# Nanobody mutations at the interface with a molybdate transport system regulatory protein

The target is the molybdate transport system regulatory protein from Pseudomonadota.

Target sequence: MPDHPRLTPRLRLKLDQDIALGPGKAQLLEAIADSHSISAAAKHLGMSYRRAWLLVDTMNQCFRNPLVQTATGGRQGGGAELSELGHHVLGLYRRYEQRLLNCPELGELEQLIQPGSSDTLHKTQTE

Starting nanobody, numbered sequentially: EVQLVESGGGVVQPGGSLRLSCAASGFTISEYVMYWYRQAAGIERELIASISRMGMIMYVDSVKGRFTISRDNSENTMYLQMNSLRAEDTGLYYCAAELVRGDGIEEYWGQGTLVTVSS

Predicted complex (target, then binder):
């Protein structure tokens, strides 16, 4: 299995018509966990604060309890953190994503895509 | 027919207070993420406060501690209590409602209410 496949699976979990989790939302959860701020997380990820706020709202509606909550001891509307459920859900999502990356079918698909234009082996053959 | 109507704007002195209202019709505000924006002359609208469907509240730093967002679901109305007003708070204040639906965003905007802070 190649270490860095050219095909990249993107796991999106839908609940009815909403996307409960996906690569962008998982990145947002990680960024919130690191920075304790939705605004800082949004800035780090290159998205508007409004978009990050809507993504958090959608995730919190999709699960039995919120994944993101107001940080304890913060001033109103200031800090944010993942709940215990938020950490658990993020962990499950990343493990599931890892299973997709390790799927044997991905390796077989990789062998069927077109060759790169800068392959080192190709380069030595043509000289 | 969906509508958001802002009211409560006016002229106040620096340090004064105003309470803005955003009355909604045609939809239920508790089912949407609700926002307050403001727009000073010649500047793009800026987000200043929001309340999520679950009641999480955010403020931008420039209004934190001076403004309070709230909603009254029985009146289908959102409020912005503005205290310790400054000249730089002058502008047109809009409310908005947004919700992610599938791959799209459902959004509604009010027409705005003018706040002028001057001596």

All structures and effects described here are computational predictions, and binding has not been measured.

## Ile57→Ala

Ile57→Ala, in the nanobody's CDR2, is predicted to be strongly deleterious. Ile57 only grazes target Trp53 and Gly77, yet the alanine design has no reliable binding pose. Such light contacts do not explain the loss.

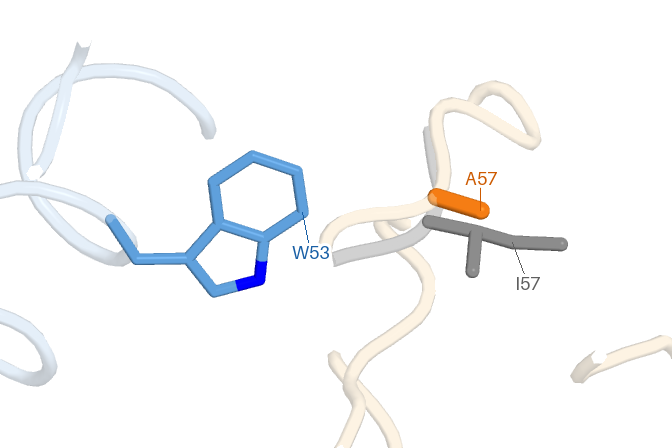
Ile57→Ala beside target Trp53, with the old side chain in gray, the new one in orange and the target in blue. The close-ups each come from a single predicted structure, whose polar contacts are dashed; the description keeps to bonds found in a majority of the models.

## Gly102→Asn

Gly102→Asn in CDR3 is predicted to be neutral and is not retained. Asparagine keeps the glycine's backbone hydrogen bond with target Gln17, adds hydrogen bonds to the target backbone at Gln17 and Ile19, and rests against Gln17 and Asp18. The extra contacts bring no evident advantage.

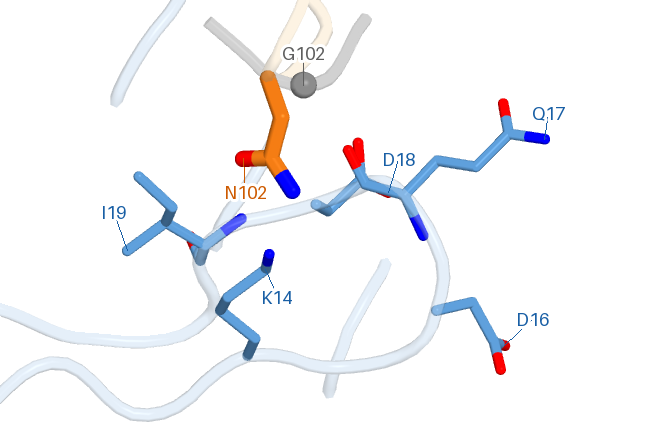
Gly102→Asn with target Gln17, Asp18 and Ile19.

## Val33→Ala + Ile57→Ser

Computed binding goes down sharply with Val33→Ala + Ile57→Ser. In the parent sequence, CDR1 Val33 sits against target Leu54 and Asp57, while Ile57 is peripheral. The double mutant cannot be placed with confidence. Both side chains shrink, and either change could be responsible.

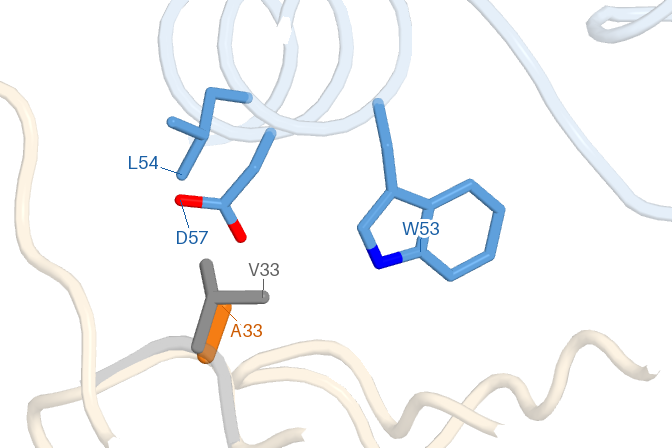
Val33→Ala overlaid on the parent pose, with target Trp53, Leu54 and Asp57.

## Arg101→Thr

The predicted effect of Arg101→Thr is strongly negative. This CDR3 arginine only brushes target Gln17 and Asp18, but threonine leaves no dependable pose. Lost attraction to Asp18 may contribute, although no salt bridge is modelled.

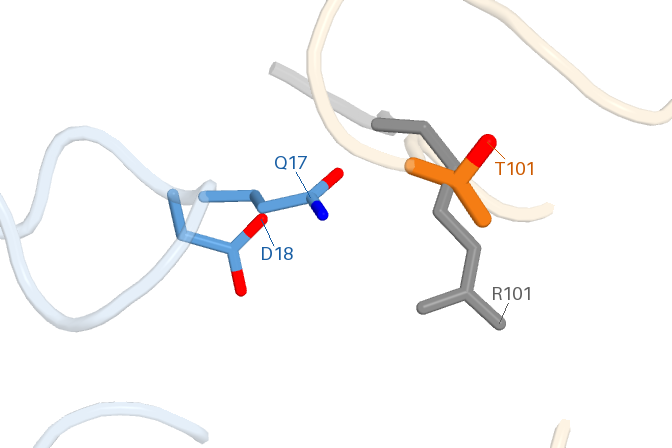
Arg101→Thr near target Gln17 and Asp18.

## Tyr35→Lys + Ser52→Glu

Tyr35→Lys + Ser52→Glu is predicted to diminish binding. CDR1 Tyr35 lies against target Arg50 and Trp53, whereas lysine contacts Leu54 and puts a positive charge near Arg50. In CDR2, Glu52 keeps the serine's contact with target Trp53, reaches Val56 and Asp57, and hydrogen-bonds to Asn60 and the Asp57 backbone, but its carboxylate approaches that of Asp57.

Elsewhere, nanobody Leu47 gains contact with target Arg50, and nanobody Met58 trades target Tyr49 for Ile38. Repulsion at either mutated site plausibly outweighs the gains.

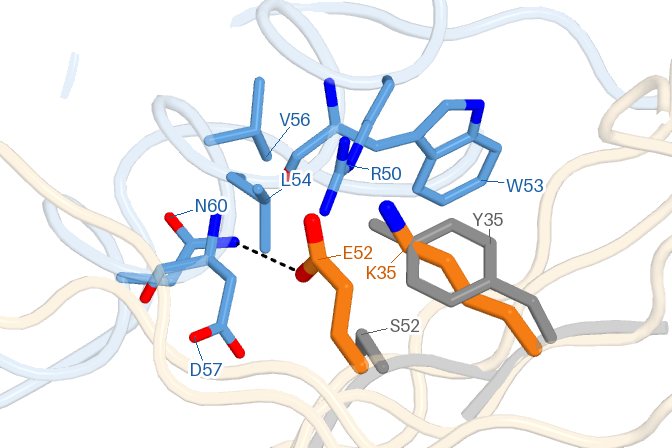
Tyr35→Lys + Ser52→Glu with target Arg50, Trp53, Leu54, Val56, Asp57 and Asn60.

## Arg53→Asn

Arg53→Asn is predicted to be highly deleterious. This CDR2 arginine forms a salt bridge and a backbone hydrogen bond with target Asp57, and lies along the helical residues Asp57 and Gln61. Short, neutral asparagine cannot supply the salt bridge, which may be why no convincing complex emerges.

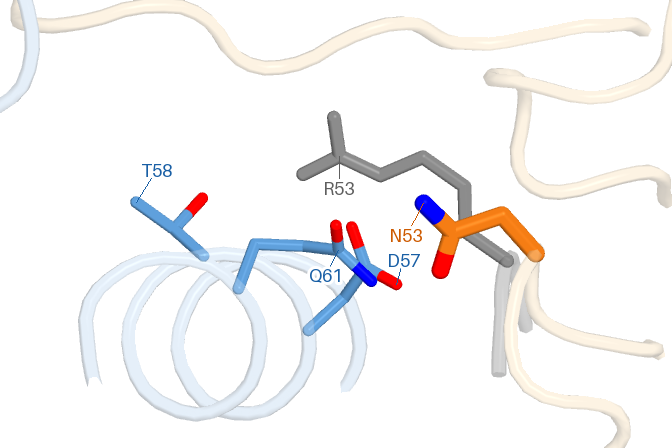
Arg53→Asn overlaid on the parent pose, with target Asp57, Thr58 and Gln61.

## Val33→Ser + Asp103→Glu

With Val33→Ser + Asp103→Glu, computed binding falls steeply, and the pose becomes uncertain. Serine removes nonpolar surface that meets target Leu54 and Asp57. Glutamate keeps the charge of CDR3 Asp103, which pairs with target Arg12, but lengthens its reach. The two effects cannot be separated.

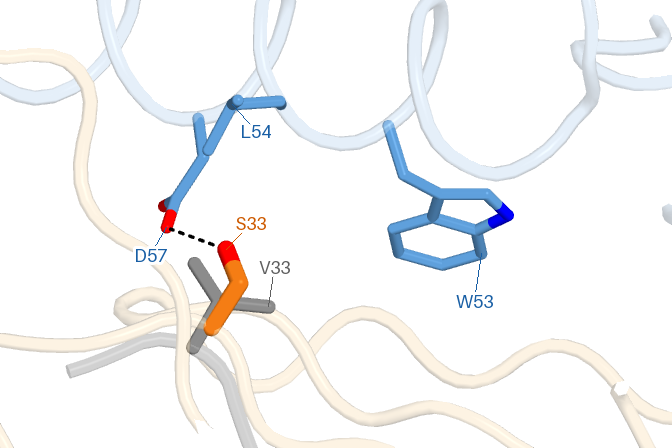
Val33→Ser with target Trp53, Leu54 and Asp57.

## Glu107→Phe

Glu107→Phe in CDR3 is predicted to diminish binding greatly. The glutamate makes only marginal contact with target Arg50, and the phenylalanine design lacks a reliable pose. A negative charge near Arg50 may matter more than the contact suggests.

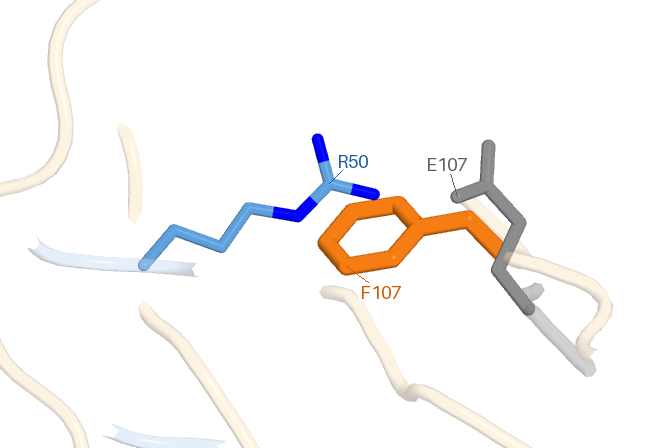
Glu107→Phe overlaid on the parent pose, beside target Arg50.

## Arg53→Tyr

Arg53→Tyr has a strongly negative predicted effect. Tyrosine offers bulk but cannot replace the arginine's ionic pairing with target Asp57, and the nanobody is no longer confidently positioned. Size alone appears insufficient here.

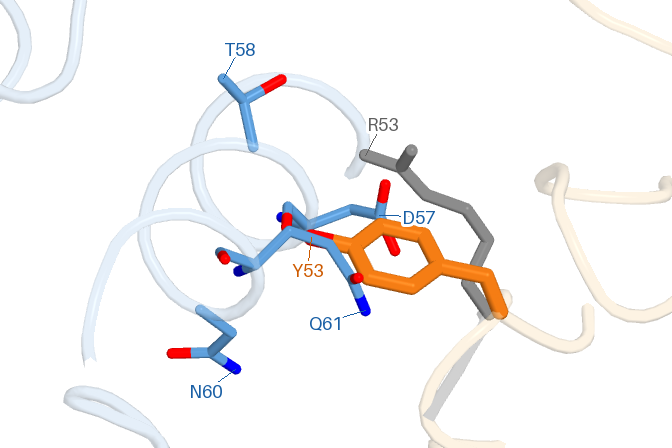
Arg53→Tyr overlaid on the parent pose, with target Asp57, Thr58, Asn60 and Gln61.

## Gly102→Arg

Computed binding drops markedly with Gly102→Arg. The parent's backbone hydrogen bond to target Gln17 gives way to an unresolved binding mode. Since asparagine is tolerated, the likely difficulty is arginine's length or charge rather than the loss of glycine.

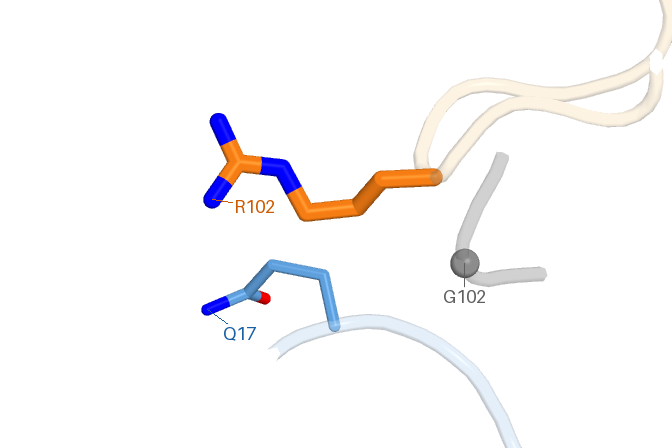
Gly102→Arg beside target Gln17.

## Met56→His

Met56→His in CDR2 is predicted to be severely deleterious. Methionine nestles against target Trp53 and the strand residues Val68 and Gln69. Histidine yields no trustworthy pose, perhaps because its rigid, polar ring cannot follow this surface.

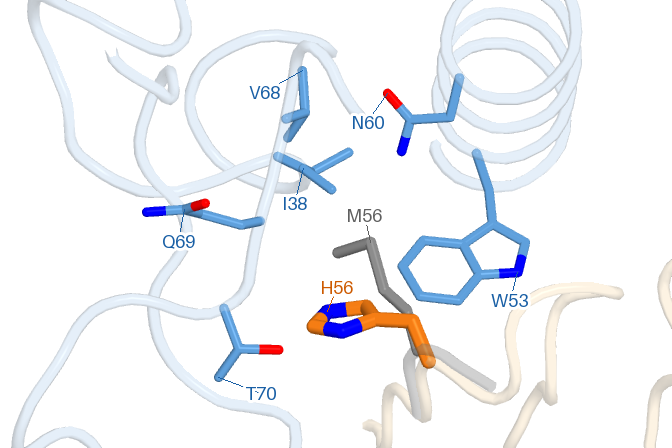
Met56→His overlaid on the parent pose, with target residues including Trp53, Val68 and Gln69.

## Val100→His

Val100→His in CDR3 is predicted to be neutral, and the parent sequence is unchanged. Both side chains contact target Leu54, and nanobody Gly102 gains a backbone hydrogen bond to target Asp18. The position seems to have room for a larger, more polar residue.

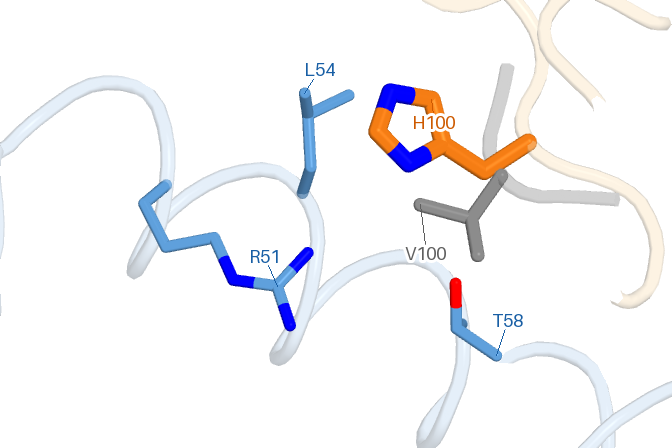
Val100→His with target Arg51, Leu54 and Thr58.

## Ser52→Ala + Glu106→Thr

Ser52→Ala + Glu106→Thr is predicted to boost binding, and this design becomes the parent sequence. Ala52 keeps the serine's contact with target Trp53 and adds Asp57, while nanobody Arg101 settles against target Gln17. Neither residue at CDR3 position 106 contacts the target consistently. A methyl group may suit the tryptophan's surroundings better than a hydroxyl, but neither mutation is tested alone.

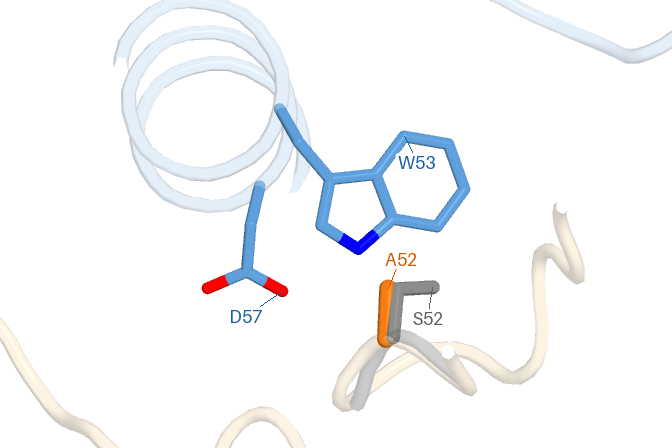
Ser52→Ala with target Trp53 and Asp57.

## Arg53→Thr + Ile57→Ala

Relative to the new parent sequence, the predicted effect of Arg53→Thr + Ile57→Ala is strongly negative. Threonine cannot form the salt bridge to target Asp57, and no reliable pose remains. Ile57→Ala is already deleterious alone in the starting sequence, so the threonine's share is unclear.

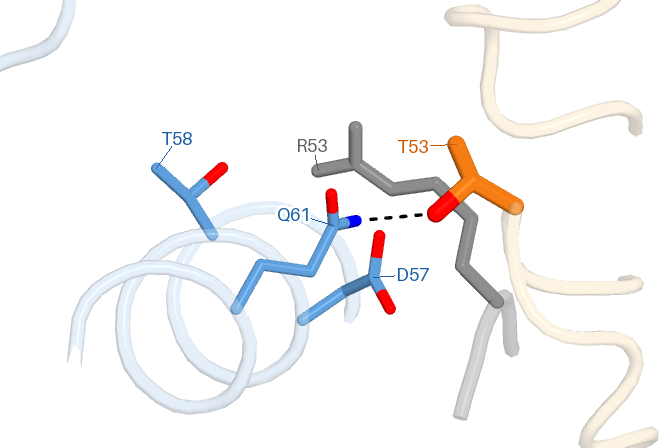
Arg53→Thr with target Asp57, Thr58 and Gln61.

## Met54→Asn

Met54→Asn in CDR2 is predicted to be beneficial and joins the parent sequence. Methionine leans on target Gln61 and Pro66, whereas asparagine only skims these residues, Asp57 and Asn60. Lighter contact does not itself explain the gain, though a small polar residue may suit this largely polar patch.

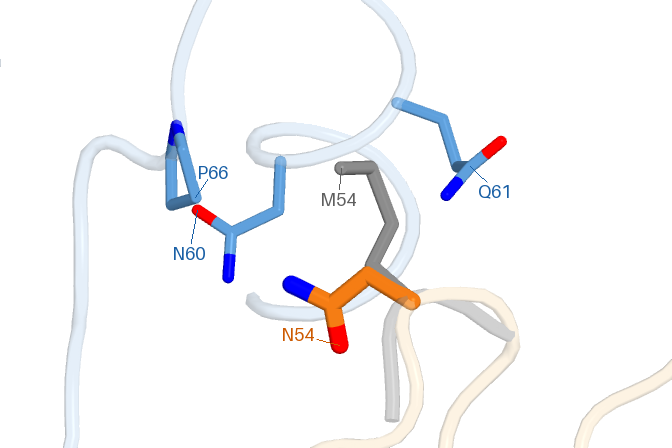
Met54→Asn with target Asn60, Gln61 and Pro66.

## Met58→Glu

Met58→Glu in CDR2 sends computed binding sharply down. Glutamate retains the methionine's contacts with target Tyr49 and Trp53 and adds a hydrogen bond to Tyr49. Nanobody Leu47 and Val100 also gain contact with target Tyr49 and Leu54, respectively. The cost of stripping water from a charge beside aromatic rings may exceed these gains.

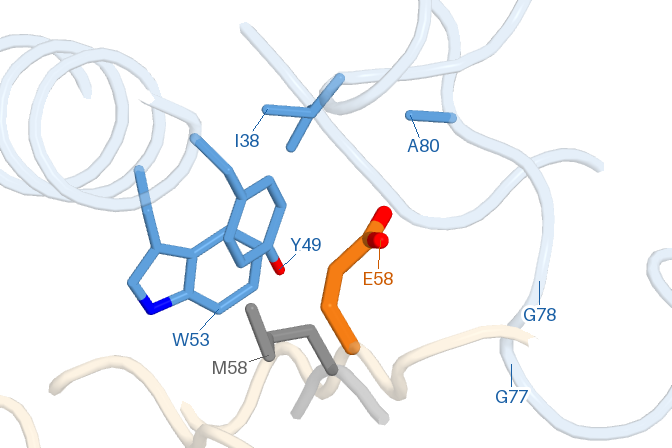
Met58→Glu with target residues including Ile38, Tyr49 and Trp53.

## Met56→Leu + Arg101→Thr

Met56→Leu + Arg101→Thr is predicted to be highly deleterious. In the parent sequence, Met56 contacts target Trp53 and Gln69, and Arg101 lightly touches target Gln17 and Asp18. The mutant has no dependable pose. Because Arg101→Thr alone is strongly deleterious in the starting sequence, this design says little about leucine.

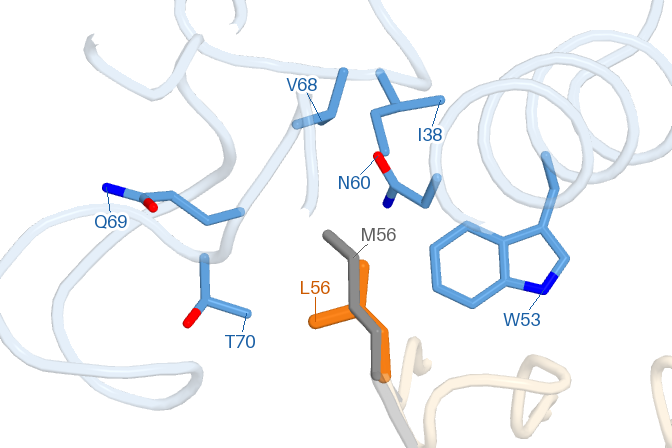
Met56→Leu overlaid on the parent pose, with target residues including Trp53, Val68 and Gln69.

## Ser52→Ala + Met54→Asn + Glu106→Thr

The best design carries Ser52→Ala + Met54→Asn + Glu106→Thr. Its predicted binding is far better than that of the starting nanobody, although the interface is modelled with only moderate confidence.

Final sequence: EVQLVESGGGVVQPGGSLRLSCAASGFTISEYVMYWYRQAAGIERELIASIARNGMIMYVDSVKGRFTISRDNSENTMYLQMNSLRAEDTGLYYCAAELVRGDGITEYWGQGTLVTVSS

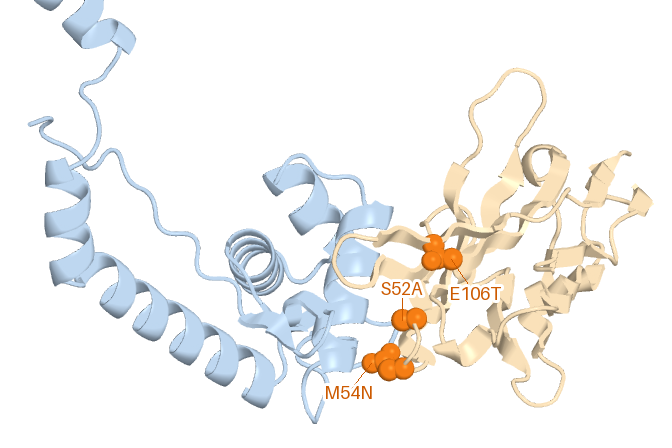
The final complex, with the target in pale blue, the nanobody in pale orange and the mutated side chains as orange spheres.

## What the predictions favor

The predictions favor uncharged side chains around the target's helical Trp53. Nanobody Tyr35, Ser50, Ala52, Met56 and Met58 surround it, with Ser50 supplying a hydrogen bond, while Val33 covers neighboring target Leu54 and Asp57. The best design has a small residue at position 52 and a polar one at 54.

Complementary charges flank this core. Nanobody Arg53 pairs with target Asp57. In the final design, nanobody Glu98 and Glu107 form salt bridges with target Arg50, which also hydrogen-bonds to framework Tyr37. Nanobody position 102 holds target Gln17 through its backbone and accepts glycine or asparagine.

The predictions disfavor removing the charged Arg53 or Glu107, or introducing histidine at 56, glutamate at 58 or arginine at 102. Like charges beside target Arg50 or Asp57 are probably also best avoided. Nanobody Ile57 and Arg101 are worth keeping despite their faint contacts, and extra hydrogen bonds alone do not ensure better computed binding.